The surface this nanobody covers on Protein yippee-like has two parts: a loop, and a short helix with the residues just beyond it. Both mix hydrophobic side chains with polar and charged ones. All structures and binding effects described here come from computation, not experiment.

Target sequence: MVKLTKAKTFQAYLDSCHRRYSCVHCRAHLANHDDLISKSFQGSQGRAYLFNSVVNVGCGPAEERLLLTGLHAVADIYCENCHTTLGWKYEQAFELSQKYKEGKFIIELSHMIKDNGWD

Starting nanobody: QVQLQESGGGLVQAGGSLRLSCAASGSTFSILYNGWYRQAPGKEREQVAGITSDGRTDYADSVKGRFTISRDNDTVYLQMNSLKPEDTAVYYCAAITIRDEDSLDIVTYWGQGTQVTVSS

Modelled complex:
Amino acid sequence: MVKLTKAKTFQAYLDSCHRRYSCVHCRAHLANHDDLISKSFQGSQGRAYLFNSVVNVGCGPAEERLLLTGLHAVADIYCENCHTTLGWKYEQAFELSQKYKEGKFIIELSHMIKDNGWD
Amino acid sequence: QVQLQESGGGLVQAGGSLRLSCAASGSTFSILYNGWYRQAPGKEREQVAGITSDGRTDYADSVKGRFTISRDNDTVYLQMNSLKPEDTAVYYCAAITIRDEDSLDIVTYWGQGTQVTVSS
Repeated sequence: MVKLTKAKTFQAYLDSCHRRYSCVHCRAHLANHDDLISKSFQGSQGRAYLFNSVVNVGCGPAEERLLLTGLHAVADIYCENCHTTLGWKYEQAFELSQKYKEGKFIIELSHMIKDNGWD
Repeated sequence: QVQLQESGGGLVQAGGSLRLSCAASGSTFSILYNGWYRQAPGKEREQVAGITSDGRTDYADSVKGRFTISRDNDTVYLQMNSLKPEDTAVYYCAAITIRDEDSLDIVTYWGQGTQVTVSS
């Protein structure tokens, strides 16, 4: 059911003057397109985008995982408004060449929509 | 396309110093990471030092305290002090970049390498 009131439905709202991504399930704002770092990632549900920062996103516990690019500590991430799974956060990359990912967020395209400023 | 050009290698006595430079030319949208790697004959290429776009650095244990990576615009440096014969290798610079605004592809570019020889 779409809410018809102007009551706040989630914790953070992104700047309306920028292209943004929102949760496909609940429409909570997730990321500003200006924070998009790369489209060249892959998750279990298809393509994924790497973001410098996100909003309305919670993190699970960090776990070490050996990826093709070496050992990483990653935490699964979820929408704080509706609790759907979104992707993961890179907490630590142990290889020097992979450290550009640290502190950055992956959201799979299947979990988000483009909902402002995209015309 | 990015081209990386190393310079500053050569022959040096143990205990000496060298400063390597890596100049980048061509077009990229963004550089995410610069690194120095080395390869001695008969060995695998190993990571020596790296610097992220926001200035964080890290080093292989074998060079900590002796080598310093830095960046000034499009040039990355490796200051190598207290050199040891074990540091003898071909040194390569690398860049991880975003190639262009539309694709946002992450691409790694490599230089041609510069020889560093440390004699005892």

Residues are numbered sequentially along each chain, without an antibody numbering scheme. The target's loop runs from Leu36 to Phe41, and its helix from Leu96 to Tyr100. The binder's CDR3 lies along the loop and reaches the helix, which also meets CDR1, CDR2 and framework residue Gln47. Every mutation is made in the binder, on the best design so far.

The mutation p.Ile98Leu, in CDR3, is predicted to disfavor binding to the target. Ile98 rests against the target's Ile37, whereas the leucine mutant cannot be placed reliably on the target. The two side chains are equally large and both hydrophobic, so the position of the branch may matter.

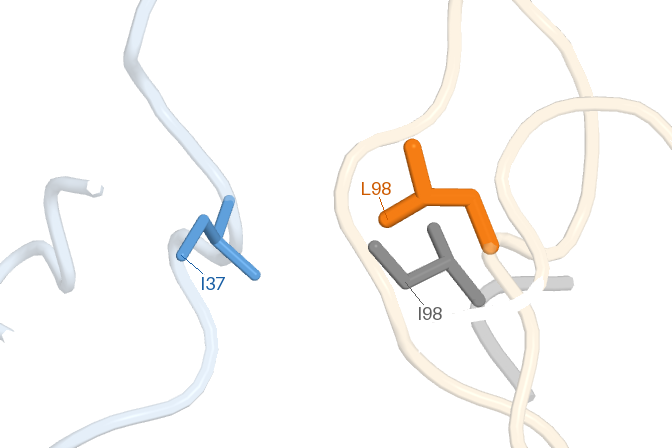
The p.Ile98Leu site beside the target's Ile37, with the old side chain in gray, the new one in orange and target residues in blue. Throughout, dashed lines are the polar contacts of just the one model drawn; the text counts only contacts that most of the models share.

Between the best design so far and the p.Gly50Arg mutant, the better predicted binder is the former. Gly50, in CDR2, only grazes the target's Leu96, and arginine leaves the binding mode uncertain. A long, charged side chain probably lacks room so near the helix.

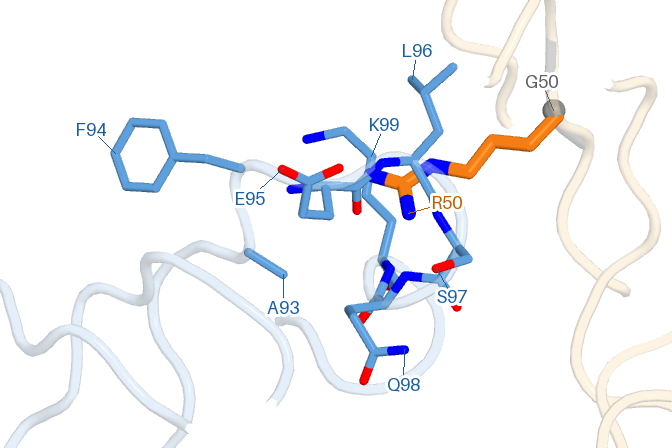
The p.Gly50Arg mutant laid onto the earlier design's pose, with target residues Ala93 to Lys99.

The p.Leu104Asp mutant looks like a step backward in the predictions. Leu104, in CDR3, lies against the target's Leu36, Ser38 and Lys39, and its backbone hydrogen-bonds to Ser38. Aspartate gives no dependable complex, which suggests that a charge near the target's lysine is no substitute for the leucine's fit.

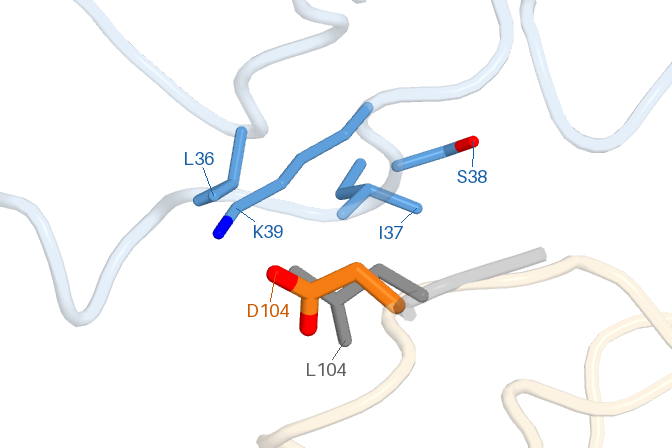
Close-up of p.Leu104Asp with target residues Leu36 to Lys39.

Under p.Tyr33Phe, p.Leu104Ile and p.Asp105Lys together, predicted binding is impaired. The set removes a hydroxyl from CDR1 beside the target's Leu96 and Ser97, reshapes the leucine on the target's loop, and reverses a charge at the edge of its Ser40. No clear pose emerges, and the blame cannot be divided.

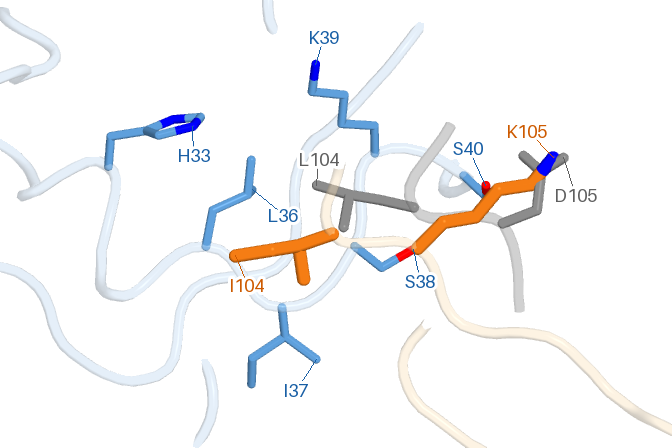
Close-up of p.Leu104Ile and p.Asp105Lys with the target's His33 and Leu36 to Ser40.

The computed outcome of p.Leu104Tyr is a loss of binding. Tyrosine offers plenty of surface to the target's Leu36, Ser38 and Lys39, yet the mutant finds no convincing position. A larger, flatter side chain apparently does not reproduce the leucine's fit either.

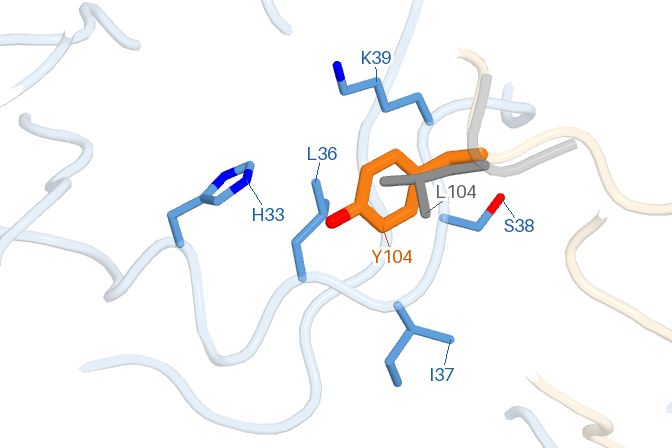
Close-up of p.Leu104Tyr with the target's His33 and Leu36 to Lys39.

On its own, p.Leu104Ile is expected to disfavor binding. Even this isomer leaves the pose unresolved. Taken with aspartate and tyrosine, it suggests that the target's loop favors leucine's particular shape, and that hydrophobicity alone is not enough.

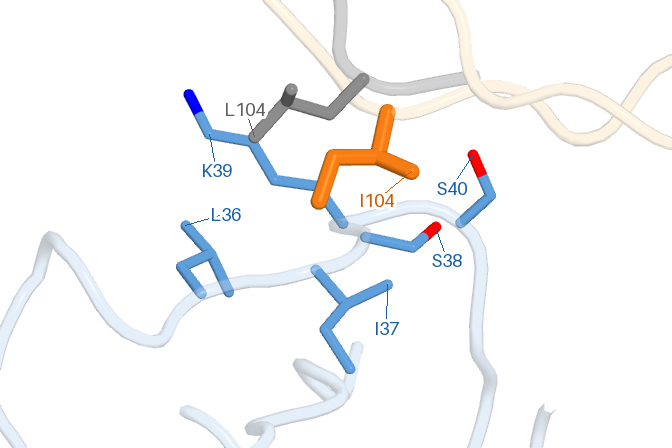
The p.Leu104Ile mutant laid onto the earlier design's pose, with target residues Leu36 to Ser40.

Of the best design so far and the p.Tyr33Gln mutant, the mutant is by far the better predicted binder. In CDR1, Tyr33 simply leans on the target's Leu96 and Ser97. Glutamine hydrogen-bonds to the backbone of the target's Leu96, Lys99 and Tyr100 while nestling against Ser97 and Tyr100. Backbone groups at the end of a helix often lack partners, and a flexible amide that both donates and accepts hydrogen bonds seems well suited to them. Gln33 is carried forward.

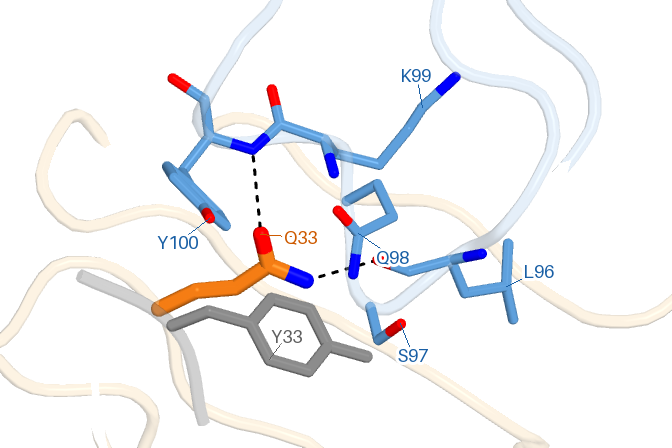
Close-up of p.Tyr33Gln with target residues Leu96 to Tyr100.

The p.Thr52Asp mutant looks like a long step backward in the modelling. Thr52, in CDR2, sits against the target's Lys99. Aspartate might seem a natural partner for lysine, but no trustworthy pose results. The threonine may be meeting the lysine's hydrocarbon stem, where a carboxylate would be costly to bury.

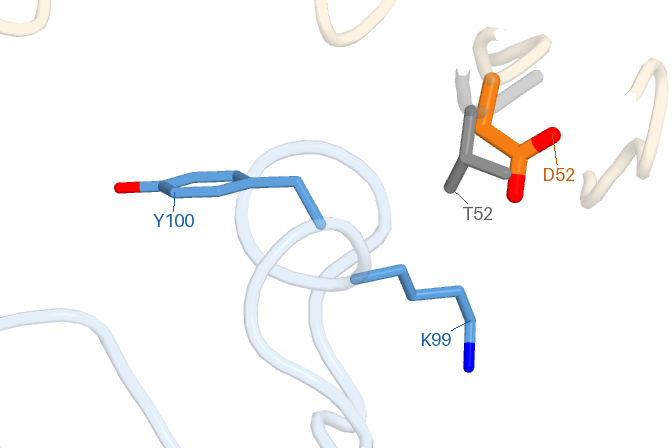
Close-up of p.Thr52Asp with the target's Lys99 and Tyr100.

Under p.Leu32Ser, predicted binding is severely impaired. Leu32, in CDR1, presses on the target's Tyr100, and with serine the complex becomes ill-defined. A small polar side chain presumably cannot cover the aromatic ring as leucine does.

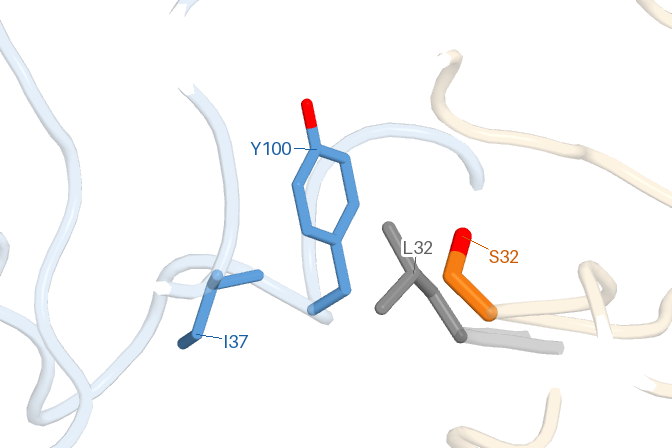
Close-up of p.Leu32Ser with the target's Ile37 and Tyr100.

The expected outcome of p.Ile106Gln is a large loss of binding. Ile106, in CDR3, spans both parts of the site, touching the target's Ser38, Phe41 and Tyr100. The glutamine mutant has no credible pose. An amide is probably a poor substitute for a compact hydrocarbon beside these aromatic rings.

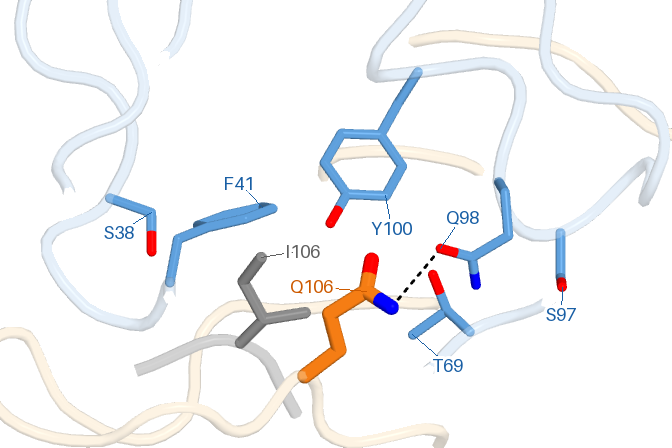
Close-up of p.Ile106Gln with target residues including Ser38, Phe41 and Tyr100.

The CDR3 mutation p.Thr97Ala is predicted to favor binding. Neither threonine nor alanine keeps a lasting contact with the target, so contacts do not explain the gain. An indirect effect on the neighboring Ile96 and Ile98 of the binder is possible. Ala97 joins the best design so far.

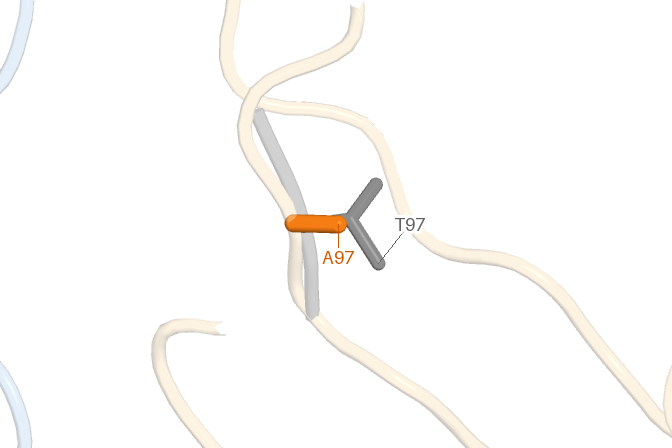
Close-up of p.Thr97Ala, with no target residue near enough to be drawn.

Between a mutant carrying p.Leu32Ile, p.Ile96Val and p.Ile106Tyr and the best design so far, the predictions strongly prefer the latter. All three original side chains touch the target's Tyr100, with Ile96 of CDR3 also meeting its Ser97. Reshaping one, shortening another and enlarging the third leaves no reliable pose. The cluster may need a close fit, though no single mutation is isolated.

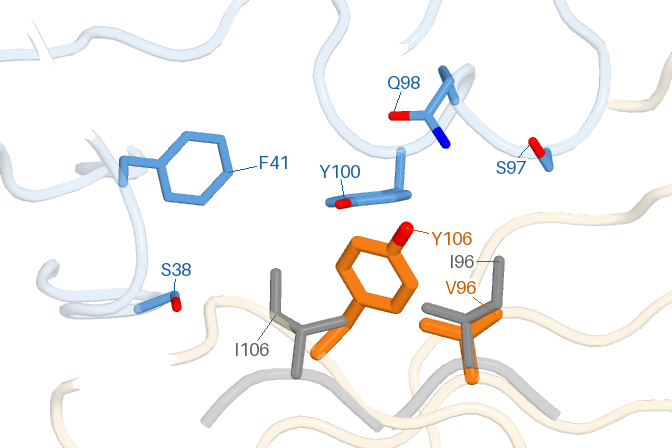
The p.Ile106Tyr and p.Ile96Val mutations laid onto the earlier design's pose, with target residues including Phe41, Ser97 and Tyr100.

The mutant combining p.Tyr59Phe, p.Ser103Gly and p.Leu104Ile looks like a major setback by computation. Position 59, in CDR2, still only brushes the target's Leu96, but CDR3 changes its contacts. Where Ser103 just reached the target's Lys39, the Gly103 backbone hydrogen-bonds to Ser38 and Lys39. Ile104 gives up the leucine's packing, and its backbone bonds to the target's Ser40 instead of Ser38. The binder's Asp102 also loses a backbone hydrogen bond to Lys39. The new bonds apparently fail to repay these losses.

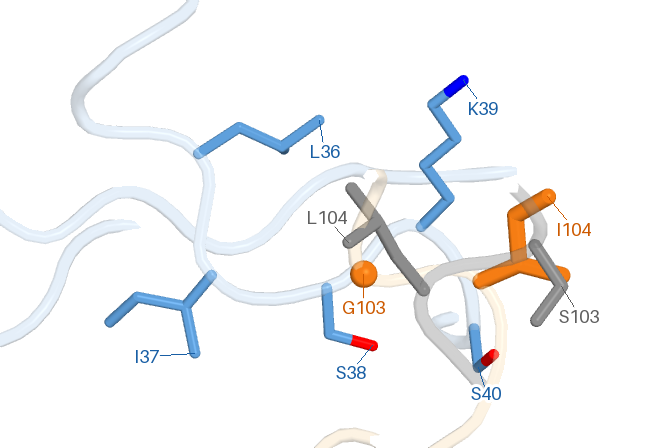
Close-up of p.Leu104Ile and p.Ser103Gly with target residues Leu36 to Ser40.

Under p.Tyr59Val, predicted binding is preserved. Valine, like tyrosine, makes only glancing contact with the target's Leu96, so the ring seems dispensable. With no gain, Tyr59 stays.

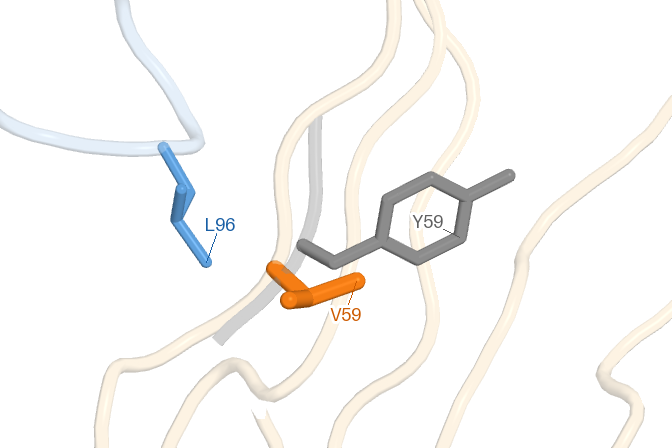
Close-up of p.Tyr59Val with the target's Leu96.

The modelled outcome of p.Asp58Val is no real change in binding. Asp58, in CDR2, lies against the target's Leu96 and Lys99 and forms a salt bridge with the lysine. Valine keeps the packing without the bridge. Elsewhere, the binder's Gln33 stops packing against the target's Tyr100, and its Arg56 moves away from the like-charged target residue Lys104. Either these changes offset one another or the bridge is worth little. The mutation is not kept.

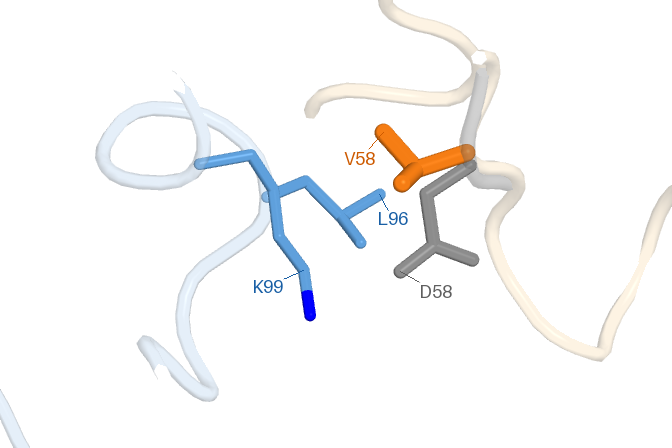
Close-up of p.Asp58Val with the target's Leu96 and Lys99.

The mutation p.Ile96Thr has a neutral predicted influence on binding. Threonine loses the isoleucine's contact with the target's Ser97 but still meets Tyr100. A smaller branched residue may suffice as long as it reaches the ring. Ile96 remains in place.

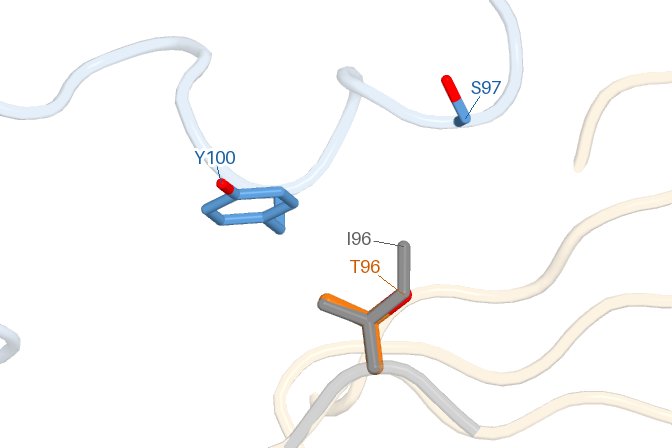
Close-up of p.Ile96Thr with the target's Ser97 and Tyr100.

Of the best design so far and a mutant with p.Tyr59Trp, p.Leu104Phe and p.Ile106Ser, the former is expected to bind much better. Trp59 stays at the fringe of the target's Leu96. Phe104 retains the leucine's packing partners, though its backbone now bonds to the target's Lys39 instead of Ser38. Ser106 abandons the target's Ser38, Phe41 and Tyr100 and scarcely reaches Ser40. The binder's Thr52 gains contact with Tyr100, while its Ile96 loses Ser97. Removing Ile106 is a plausible cause, in keeping with the glutamine result, but this mutant does not isolate it.

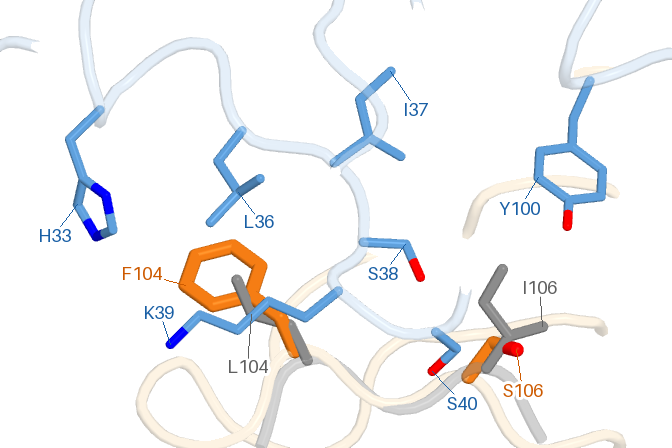
Close-up of p.Leu104Phe and p.Ile106Ser with target residues including Leu36 to Ser40 and Tyr100.

The mutant with p.Asn34Thr, p.Asp58Gly and p.Tyr59Asp looks like an improvement in the predictions. Position 34, in CDR1, has no stable target contact before or after, and position 59 still skims the target's Leu96. Gly58 loses the salt bridge and most of the packing at the target's Leu96 and Lys99. The binder's Arg56 comes near the like-charged Lys99, and its Gln47 stops packing against the target's Ser97. These contacts do not account for the gain, and no one mutation can claim it. All three are carried forward.

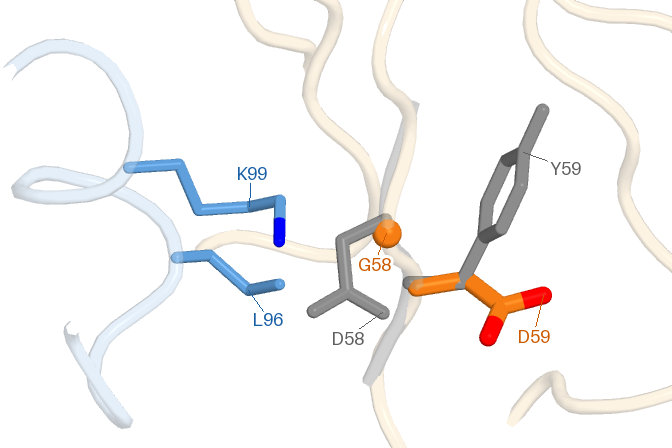
Close-up of p.Asp58Gly and p.Tyr59Asp with the target's Leu96 and Lys99.

Under p.Asp54Gln, computed binding is sharply impaired. Asp54, in CDR2, has no persistent target contact. Glutamine gains a hydrogen bond to the target's Lys104, but the binder's Arg56 loses its bond to the backbone of the target's Lys99. The aspartate may help position Arg56, or offset positive charge near these lysines.

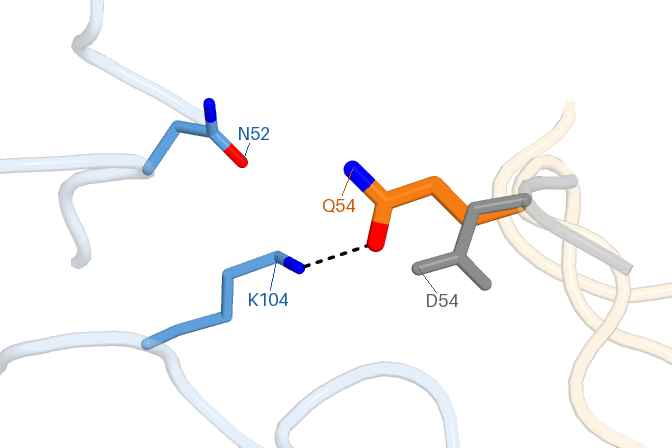
Close-up of p.Asp54Gln with the target's Asn52 and Lys104.

The best design overall carries p.Tyr33Gln, p.Asn34Thr, p.Asp58Gly, p.Tyr59Asp and p.Thr97Ala. It is predicted to bind far better than the starting nanobody, through a confidently modelled interface.

Final sequence: QVQLQESGGGLVQAGGSLRLSCAASGSTFSILQTGWYRQAPGKEREQVAGITSDGRTGDADSVKGRFTISRDNDTVYLQMNSLKPEDTAVYYCAAIAIRDEDSLDIVTYWGQGTQVTVSS

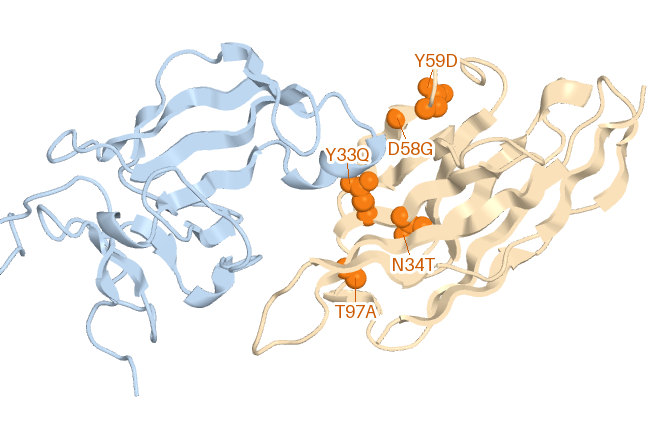
The whole final complex, with the target in pale blue, the binder in pale orange and the side chains that differ from the start as orange spheres.

For this target, the predictions favor close hydrophobic packing combined with hydrogen bonds to the helix backbone. Glutamine at binder position 33 supplies such bonds and gives the clearest gain. Around the target's Tyr100, the favored binder residues are Leu32, Ile106, which also reaches Phe41, and a branched residue at 96, either isoleucine or threonine. Along the target's loop, they are Ile98 against Ile37 and Leu104 against Leu36, Ser38 and Lys39, while the binder's Asp105 hydrogen-bonds to Ser40.

In CDR2, the predictions favor keeping Gly50, Thr52 and Asp54. The final design also retains Arg56, which bonds to the backbone of the target's Lys99 and forms a salt bridge with its Glu102. Binder positions 58 and 59 tolerate change, and alanine is preferred to threonine at 97. The changes to avoid are polar replacements at binder positions 32, 104 and 106, arginine at 50, aspartate at 52, and even isomer swaps at 98 and 104. A new hydrogen bond is no assurance of better predicted binding when established contacts are lost along with it.